Researcher: A methionine on a strand of adenosylmethionine decarboxylase offers its backbone to a nanobody, beside helices rich in charged side chains.

The target sequence is: MNTSGIQSIAVKVSGSNSALLDDADGLQKLMRDIAEAAGLHHLESVTHQFSPQGISAALLLSESHIAIHTWPESGVAYIAMTTCKMLDDDKLQQIKELAAQLLGAKNIIMKEMTL

The starting nanobody is: EVQLVESGGGLVQPGGSLRLSCAASGFTFSDGAMYWVRQAPGKGLEWVATIMQRGRLKYYVDSVKGRFTISRDNAKKSLYLQMNSLRAEDTAVYYCARKRSIPLSWGEWEVGPPYRGQGTLVTVSS

Modeller: Every structure and binding effect here is computed, and none is measured. The nanobody's CDR2 lies against the helices, while CDR3 pairs with the strand. Numbering runs sequentially along each chain, following no antibody scheme.

Researcher: The first step changes binder glutamine 53 to methionine and glutamate 108 to aspartate. Gln53 rests on target Gln94, while Glu108 hydrogen-bonds to target Asn107 and touches Ile109. Which way would binding move?

Modeller: Sharply downward, the prediction says. No reliable pose emerges, and the two substitutions cannot be judged separately.

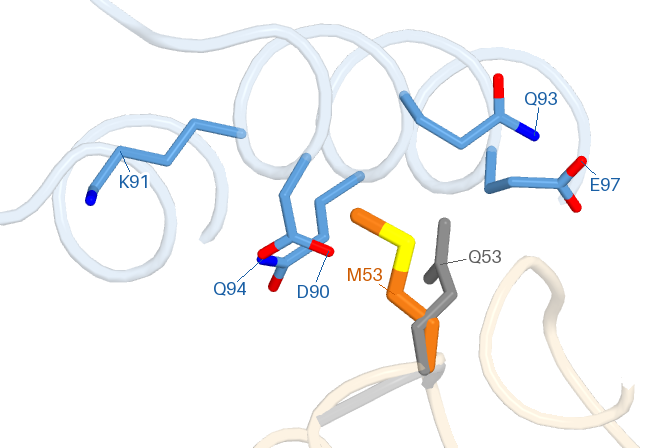
Glutamine 53 to methionine, overlaid on the earlier pose near target Gln94 and Glu97, with the old side chain gray, the new orange and target residues blue. In every panel, a dashed line is a polar contact in that particular model; only those that persist from model to model count as bonds in the text.

Researcher: Binder Gly107 pairs backbone to backbone with target Met110. Does changing glycine 107 to tyrosine give tighter binding than the running best?

Modeller: No, predicted binding is far weaker. With no dependable pose, contacts cannot explain why tyrosine fares poorly in this background.

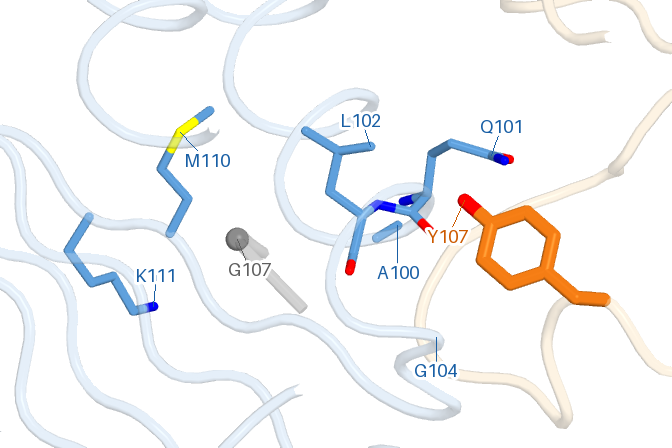
Glycine 107 to tyrosine, overlaid on the earlier pose near target Met110 and Lys111.

Researcher: Would glutamate 108 to glutamine, at the contact with target Asn107 and Ile109, mature affinity?

Modeller: No, it greatly erodes predicted affinity, and the binder's placement becomes uncertain. Glutamine is similar in size, so the lost charge may matter.

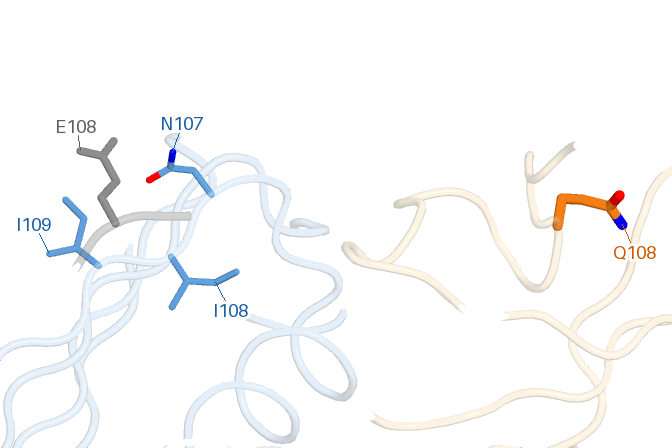
Glutamate 108 to glutamine, overlaid on the earlier pose beside target Asn107, Ile108 and Ile109.

Researcher: Binder Trp109 lies against target Lys96 and makes backbone hydrogen bonds with Asn107 and Ile108. Does tryptophan 109 to leucine destabilize the association?

Modeller: Yes, the modelled association is much less stable, with no settled pose. Leucine perhaps cannot replace the broad ring surface.

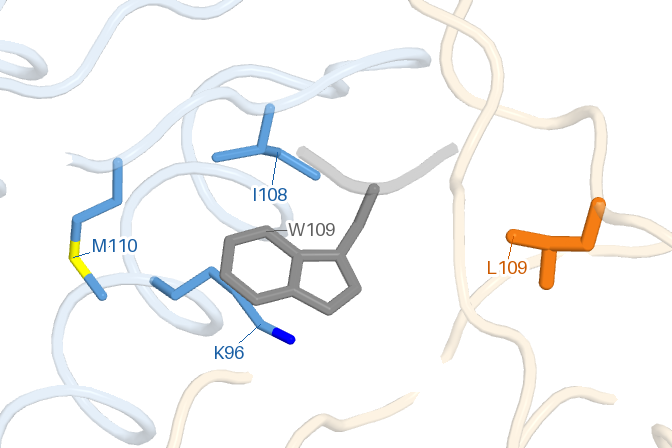
Tryptophan 109 to leucine, overlaid on the earlier pose near target Lys96, Ile108 and Met110.

Researcher: Suppose glycine 107 to tyrosine comes with valine 111 to alanine. The glycine pairs with target Met110, and the valine touches target Lys106 and bonds to its backbone. Would the binder hold more firmly?

Modeller: No, its expected hold is far weaker. No trustworthy pose results, and since the tyrosine alone does likewise, alanine's share is unknown.

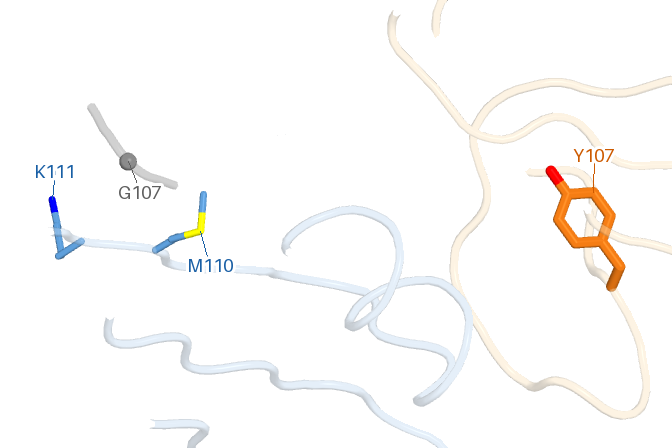
Glycine 107 to tyrosine, overlaid on the earlier pose beside target Met110 and Lys111.

Researcher: If the running best acquires glutamine 53 to arginine and glycine 107 to aspartate, at the contacts with target Gln94 and Met110 respectively, where does binding go?

Modeller: Steeply downward, as computed. The pose is again unresolved, and neither substitution can be singled out.

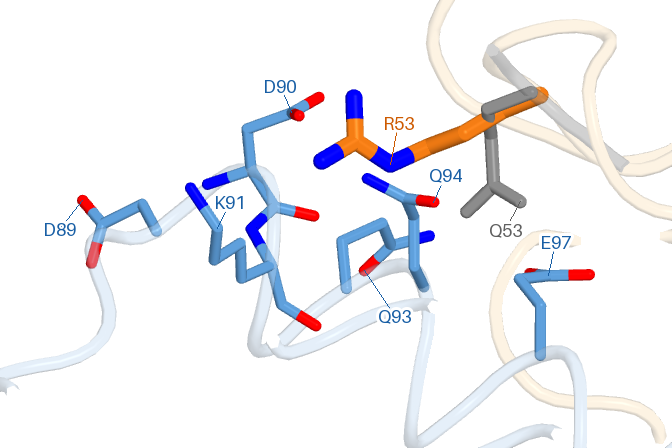
Glutamine 53 to arginine, overlaid on the earlier pose near target Asp90, Gln94 and Glu97.

Researcher: In CDR1, Gly32 only grazes target Glu97. Does the glycine 32 to leucine variant bind more tightly?

Modeller: No, it is predicted to bind far less tightly, without a convincing pose. The loop may need glycine's small size or flexibility. The starting design remains the running best.

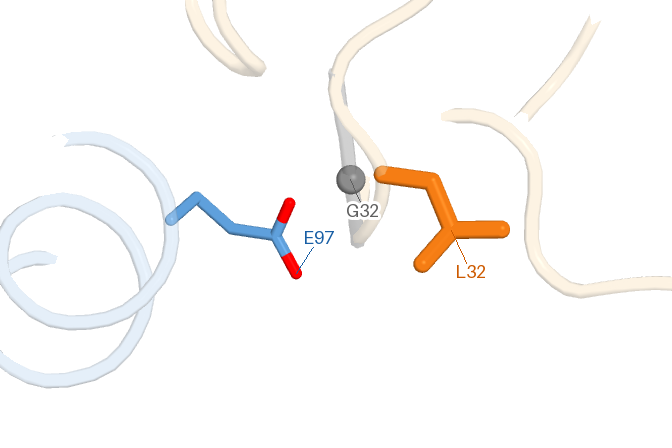
Glycine 32 to leucine, overlaid on the earlier pose beside target Glu97.

Researcher: In CDR3, Ser101 hardly reaches target Lys96. Would serine 101 to leucine count as affinity-maturing?

Modeller: Yes, predicted affinity rises greatly, and this becomes the running best. Leu101 packs against target Lys96 and Glu97, and binder Glu108 gains packing on target Asn107. Those charged helix residues have hydrocarbon stems, which leucine probably covers better than serine can.

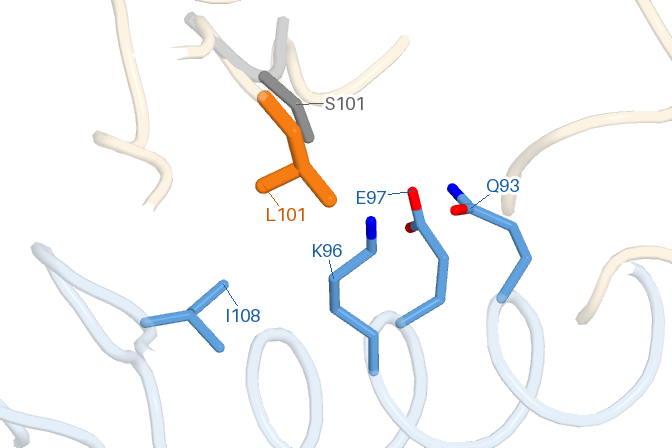
Serine 101 to leucine among target Gln93, Lys96, Glu97 and Ile108.

Researcher: Asp31 in CDR1 just brushes target Gln93 and Glu97. Does aspartate 31 to lysine make the association less stable?

Modeller: No, the modelled association becomes more stable, and Lys31 is carried forward. It packs against target Asp90 and forms a salt bridge with it, so a positive charge plausibly suits this acidic patch. Binder Gln53 gains a hydrogen bond to target Glu97, although binder Arg54, Leu57 and Leu101 lose contacts with target Asp90, Leu98 and Glu97, respectively.

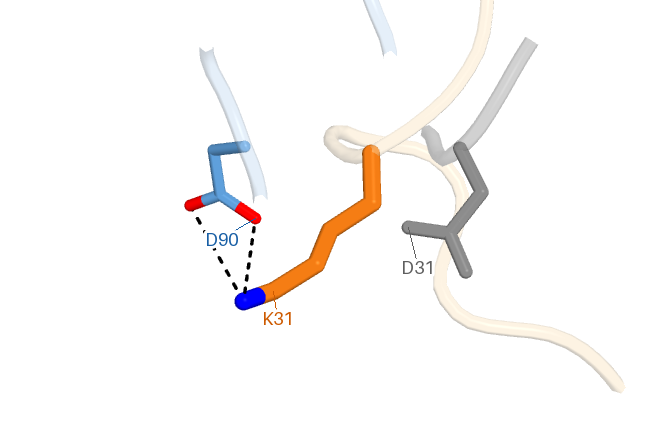
Aspartate 31 to lysine beside target Asp90.

Researcher: Arg54 in CDR2 now hydrogen-bonds to the backbone of target Glu36. With arginine 54 to isoleucine, would the binder hold more firmly?

Modeller: No, about as firmly in the prediction, so arginine stays. Isoleucine packs against that glutamate, perhaps offsetting the lost bond.

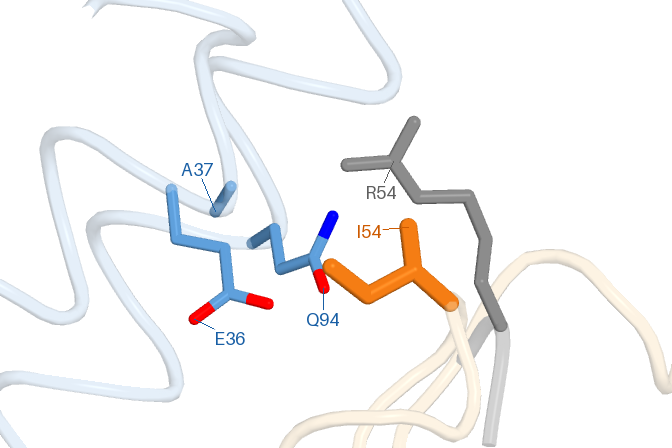
Arginine 54 to isoleucine near target Glu36, Ala37 and Gln94.

Researcher: Binder Leu101 still leans on target Lys96. Which direction would leucine 101 to lysine move binding?

Modeller: Far downward, by prediction, despite a hydrogen bond to target Gln93, and packing and a salt bridge with Glu97. Binder Lys99 loses target Ala100, and binder Trp109 trades packing on target Met110 for Ile108. A positive charge beside target Lys96 may cost more than the polar contacts repay.

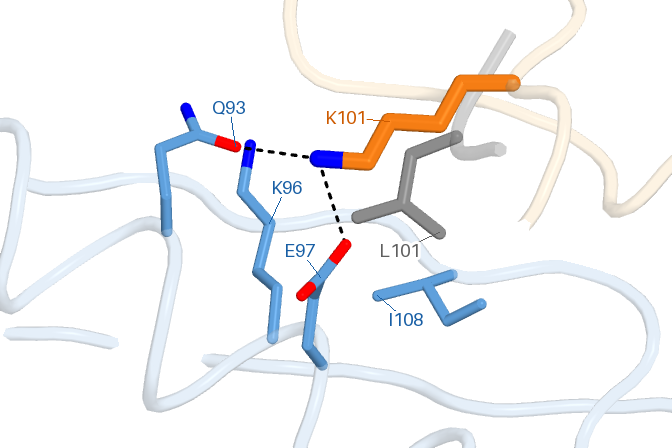
Leucine 101 to lysine among target Gln93, Lys96, Glu97 and Ile108.

Researcher: Binder Trp106 rests on target Lys111 and makes a backbone hydrogen bond to it. Does tryptophan 106 to glutamate tighten binding?

Modeller: No, computed binding is about as tight, and the running best stands. The backbone bond survives while the packing goes, suggesting that this ring adds little.

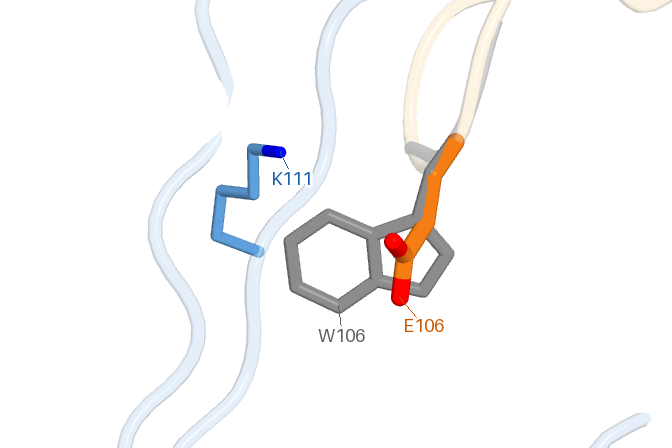
Tryptophan 106 to glutamate beside target Lys111.

Researcher: Take tryptophan 106 to glutamate together with tryptophan 109 to glutamate. The first ring touches target Lys111, and the second now touches target Lys96 and Met110. Would the pair mature affinity?

Modeller: No, it erodes predicted affinity. Both positions keep their backbone bonds and Glu109 forms a salt bridge with target Lys96, but the ring packing disappears, as does binder Glu108's packing on target Asn107. Since the substitution at 106 is neutral alone, losing Trp109 is the likely cause.

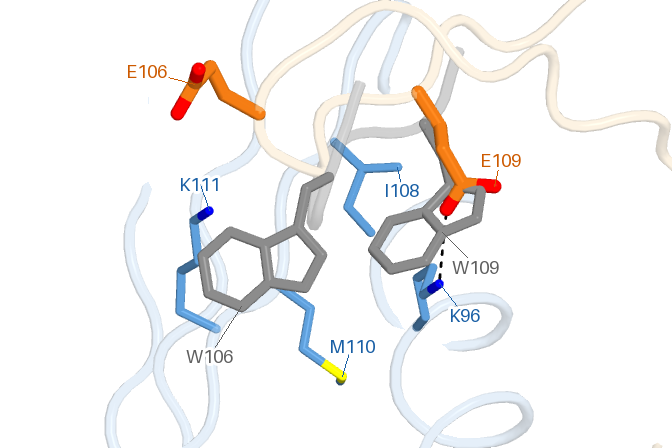
Tryptophans 106 and 109 to glutamate near target Lys96, Ile108, Met110 and Lys111.

Researcher: Leu57 in CDR2 sits against target Asp33 and Glu36. Does leucine 57 to histidine destabilize the complex?

Modeller: Yes, it is modelled as less stable. Histidine keeps both contacts, reaches target Ala37 and hydrogen-bonds to Glu36, so the contacts don't explain the decline.

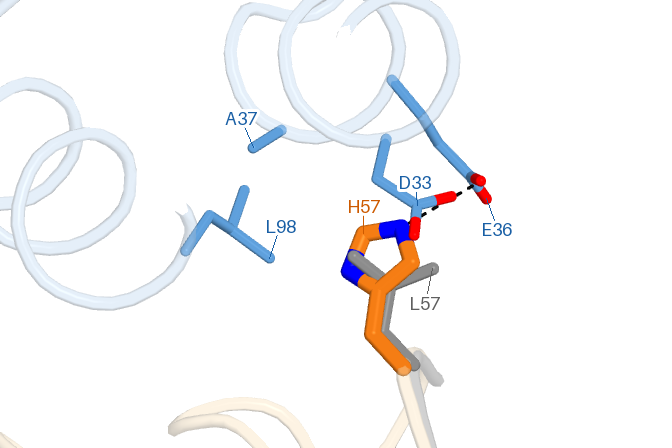
Leucine 57 to histidine among target Asp33, Glu36, Ala37 and Leu98.

Researcher: With leucine 101 to valine and valine 111 to tyrosine, replacing side chains on target Lys96 and Lys106 respectively, would the grip be firmer?

Modeller: No, the predicted grip is much weaker. Tyr111 keeps the backbone bond and touches target Ala100, Lys106 and Ile108, but Val101 makes no lasting contact, and binder Lys99 loses target Ala100. Valine may be too short, though neither substitution is isolated.

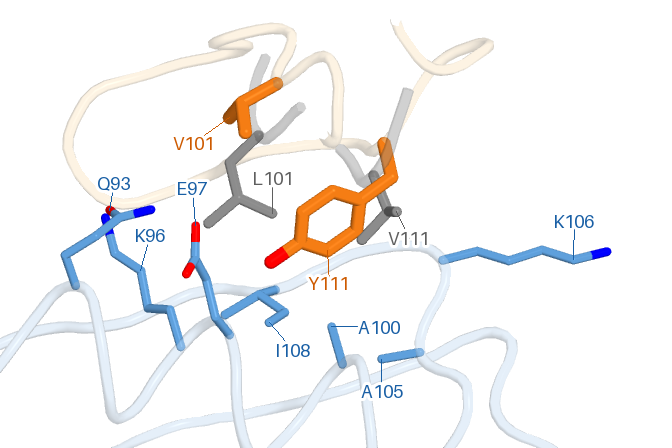
Leucine 101 to valine and valine 111 to tyrosine near target Lys96, Ala100, Lys106 and Ile108.

Researcher: Binder Trp109 spans target Lys96 and Met110 and pairs with the Ile108 backbone. Where would tryptophan 109 to glutamine send binding?

Modeller: A long way down, as modelled. Glutamine finds no steady partner and the pose shifts, with binder Tyr59, Lys99 and Leu101 losing target Lys29, Ala100 and Lys96, respectively. The ring probably helps seat the whole binder.

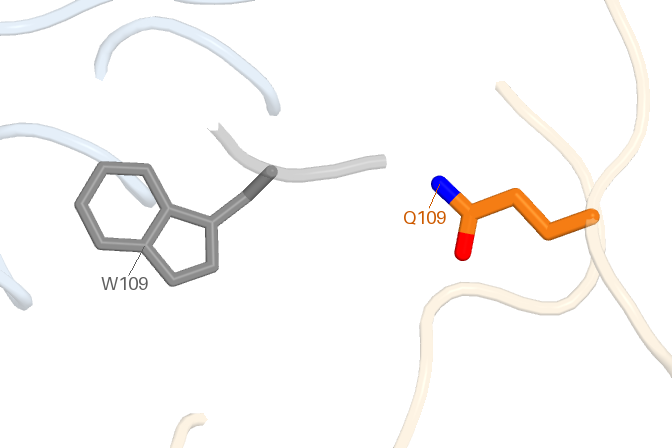
Tryptophan 109 to glutamine, with the old binder overlaid on the new pose and no target residue near enough to draw.

Researcher: Consider lysine 99 to arginine with glycine 107 to tyrosine. The lysine touches target Ala100, and the glycine pairs with target Met110. Does this variant bind more tightly than the running best?

Modeller: Yes, more tightly in the prediction, and both are kept. Arg99 retains target Ala100, forms a salt bridge with Glu97, and packs on and hydrogen-bonds to Gln101. Tyr107 keeps the backbone pairing and adds packing on target Lys111. Binder Lys31 loses target Asp90, and binder Ala33 loses a backbone hydrogen bond to target Glu97. The gains presumably outweigh these losses, but neither substitution earns sole credit. Tyrosine's poor showing in the starting design suggests that its effect depends on the surrounding sequence.

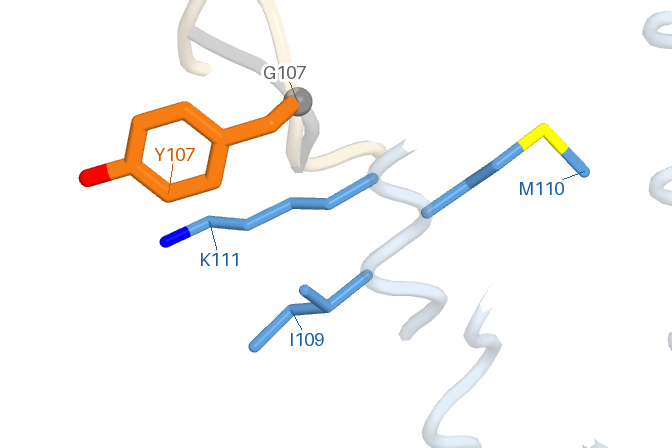
Glycine 107 to tyrosine beside target Ile109, Met110 and Lys111.

Researcher: Which design is best overall?

Modeller: The one carrying Lys31, Arg99, Leu101 and Tyr107. It is predicted to bind far better than the start, with a confidently modelled interface.

Its sequence is: EVQLVESGGGLVQPGGSLRLSCAASGFTFSKGAMYWVRQAPGKGLEWVATIMQRGRLKYYVDSVKGRFTISRDNAKKSLYLQMNSLRAEDTAVYYCARRRLIPLSWYEWEVGPPYRGQGTLVTVSS

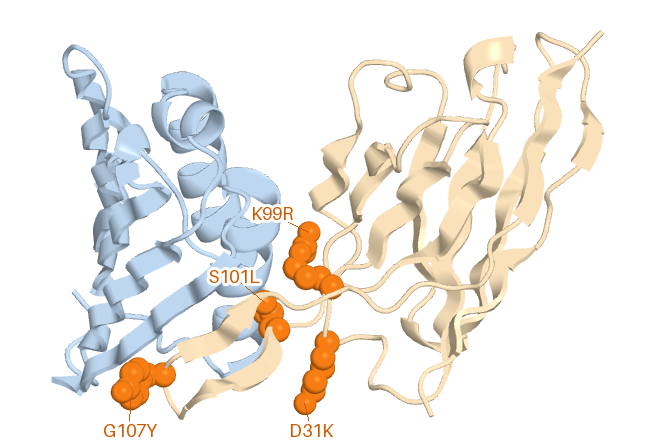
The final complex, with the target pale blue, the binder pale orange and side chains that differ from the start as orange spheres.

Researcher: What does this target want from a binder?

Modeller: The predictions favor a CDR3 whose backbone at 107, 109 and 111 pairs with target Met110, Ile108 and Lys106. They favor tryptophan at binder 109 over target Lys96 and Met110, glutamate at 108 against target Asn107, and a nonpolar side chain with leucine's reach at 101. Lysine is preferred to aspartate at binder 31, although its salt bridge does not persist, and Arg99 and Tyr107 are favored together in the improved background. In CDR2, Thr50, Met52, Leu57 and Tyr59 cover the helices, while Arg56 pairs with target Glu36.

Binder positions 54 and 106 each tolerate the replacement tried. The predictions disfavor leucine at 32, histidine at 57, tyrosine at 107 in the starting background, and above all giving up the packing of Leu101 or Trp109, even for a new salt bridge.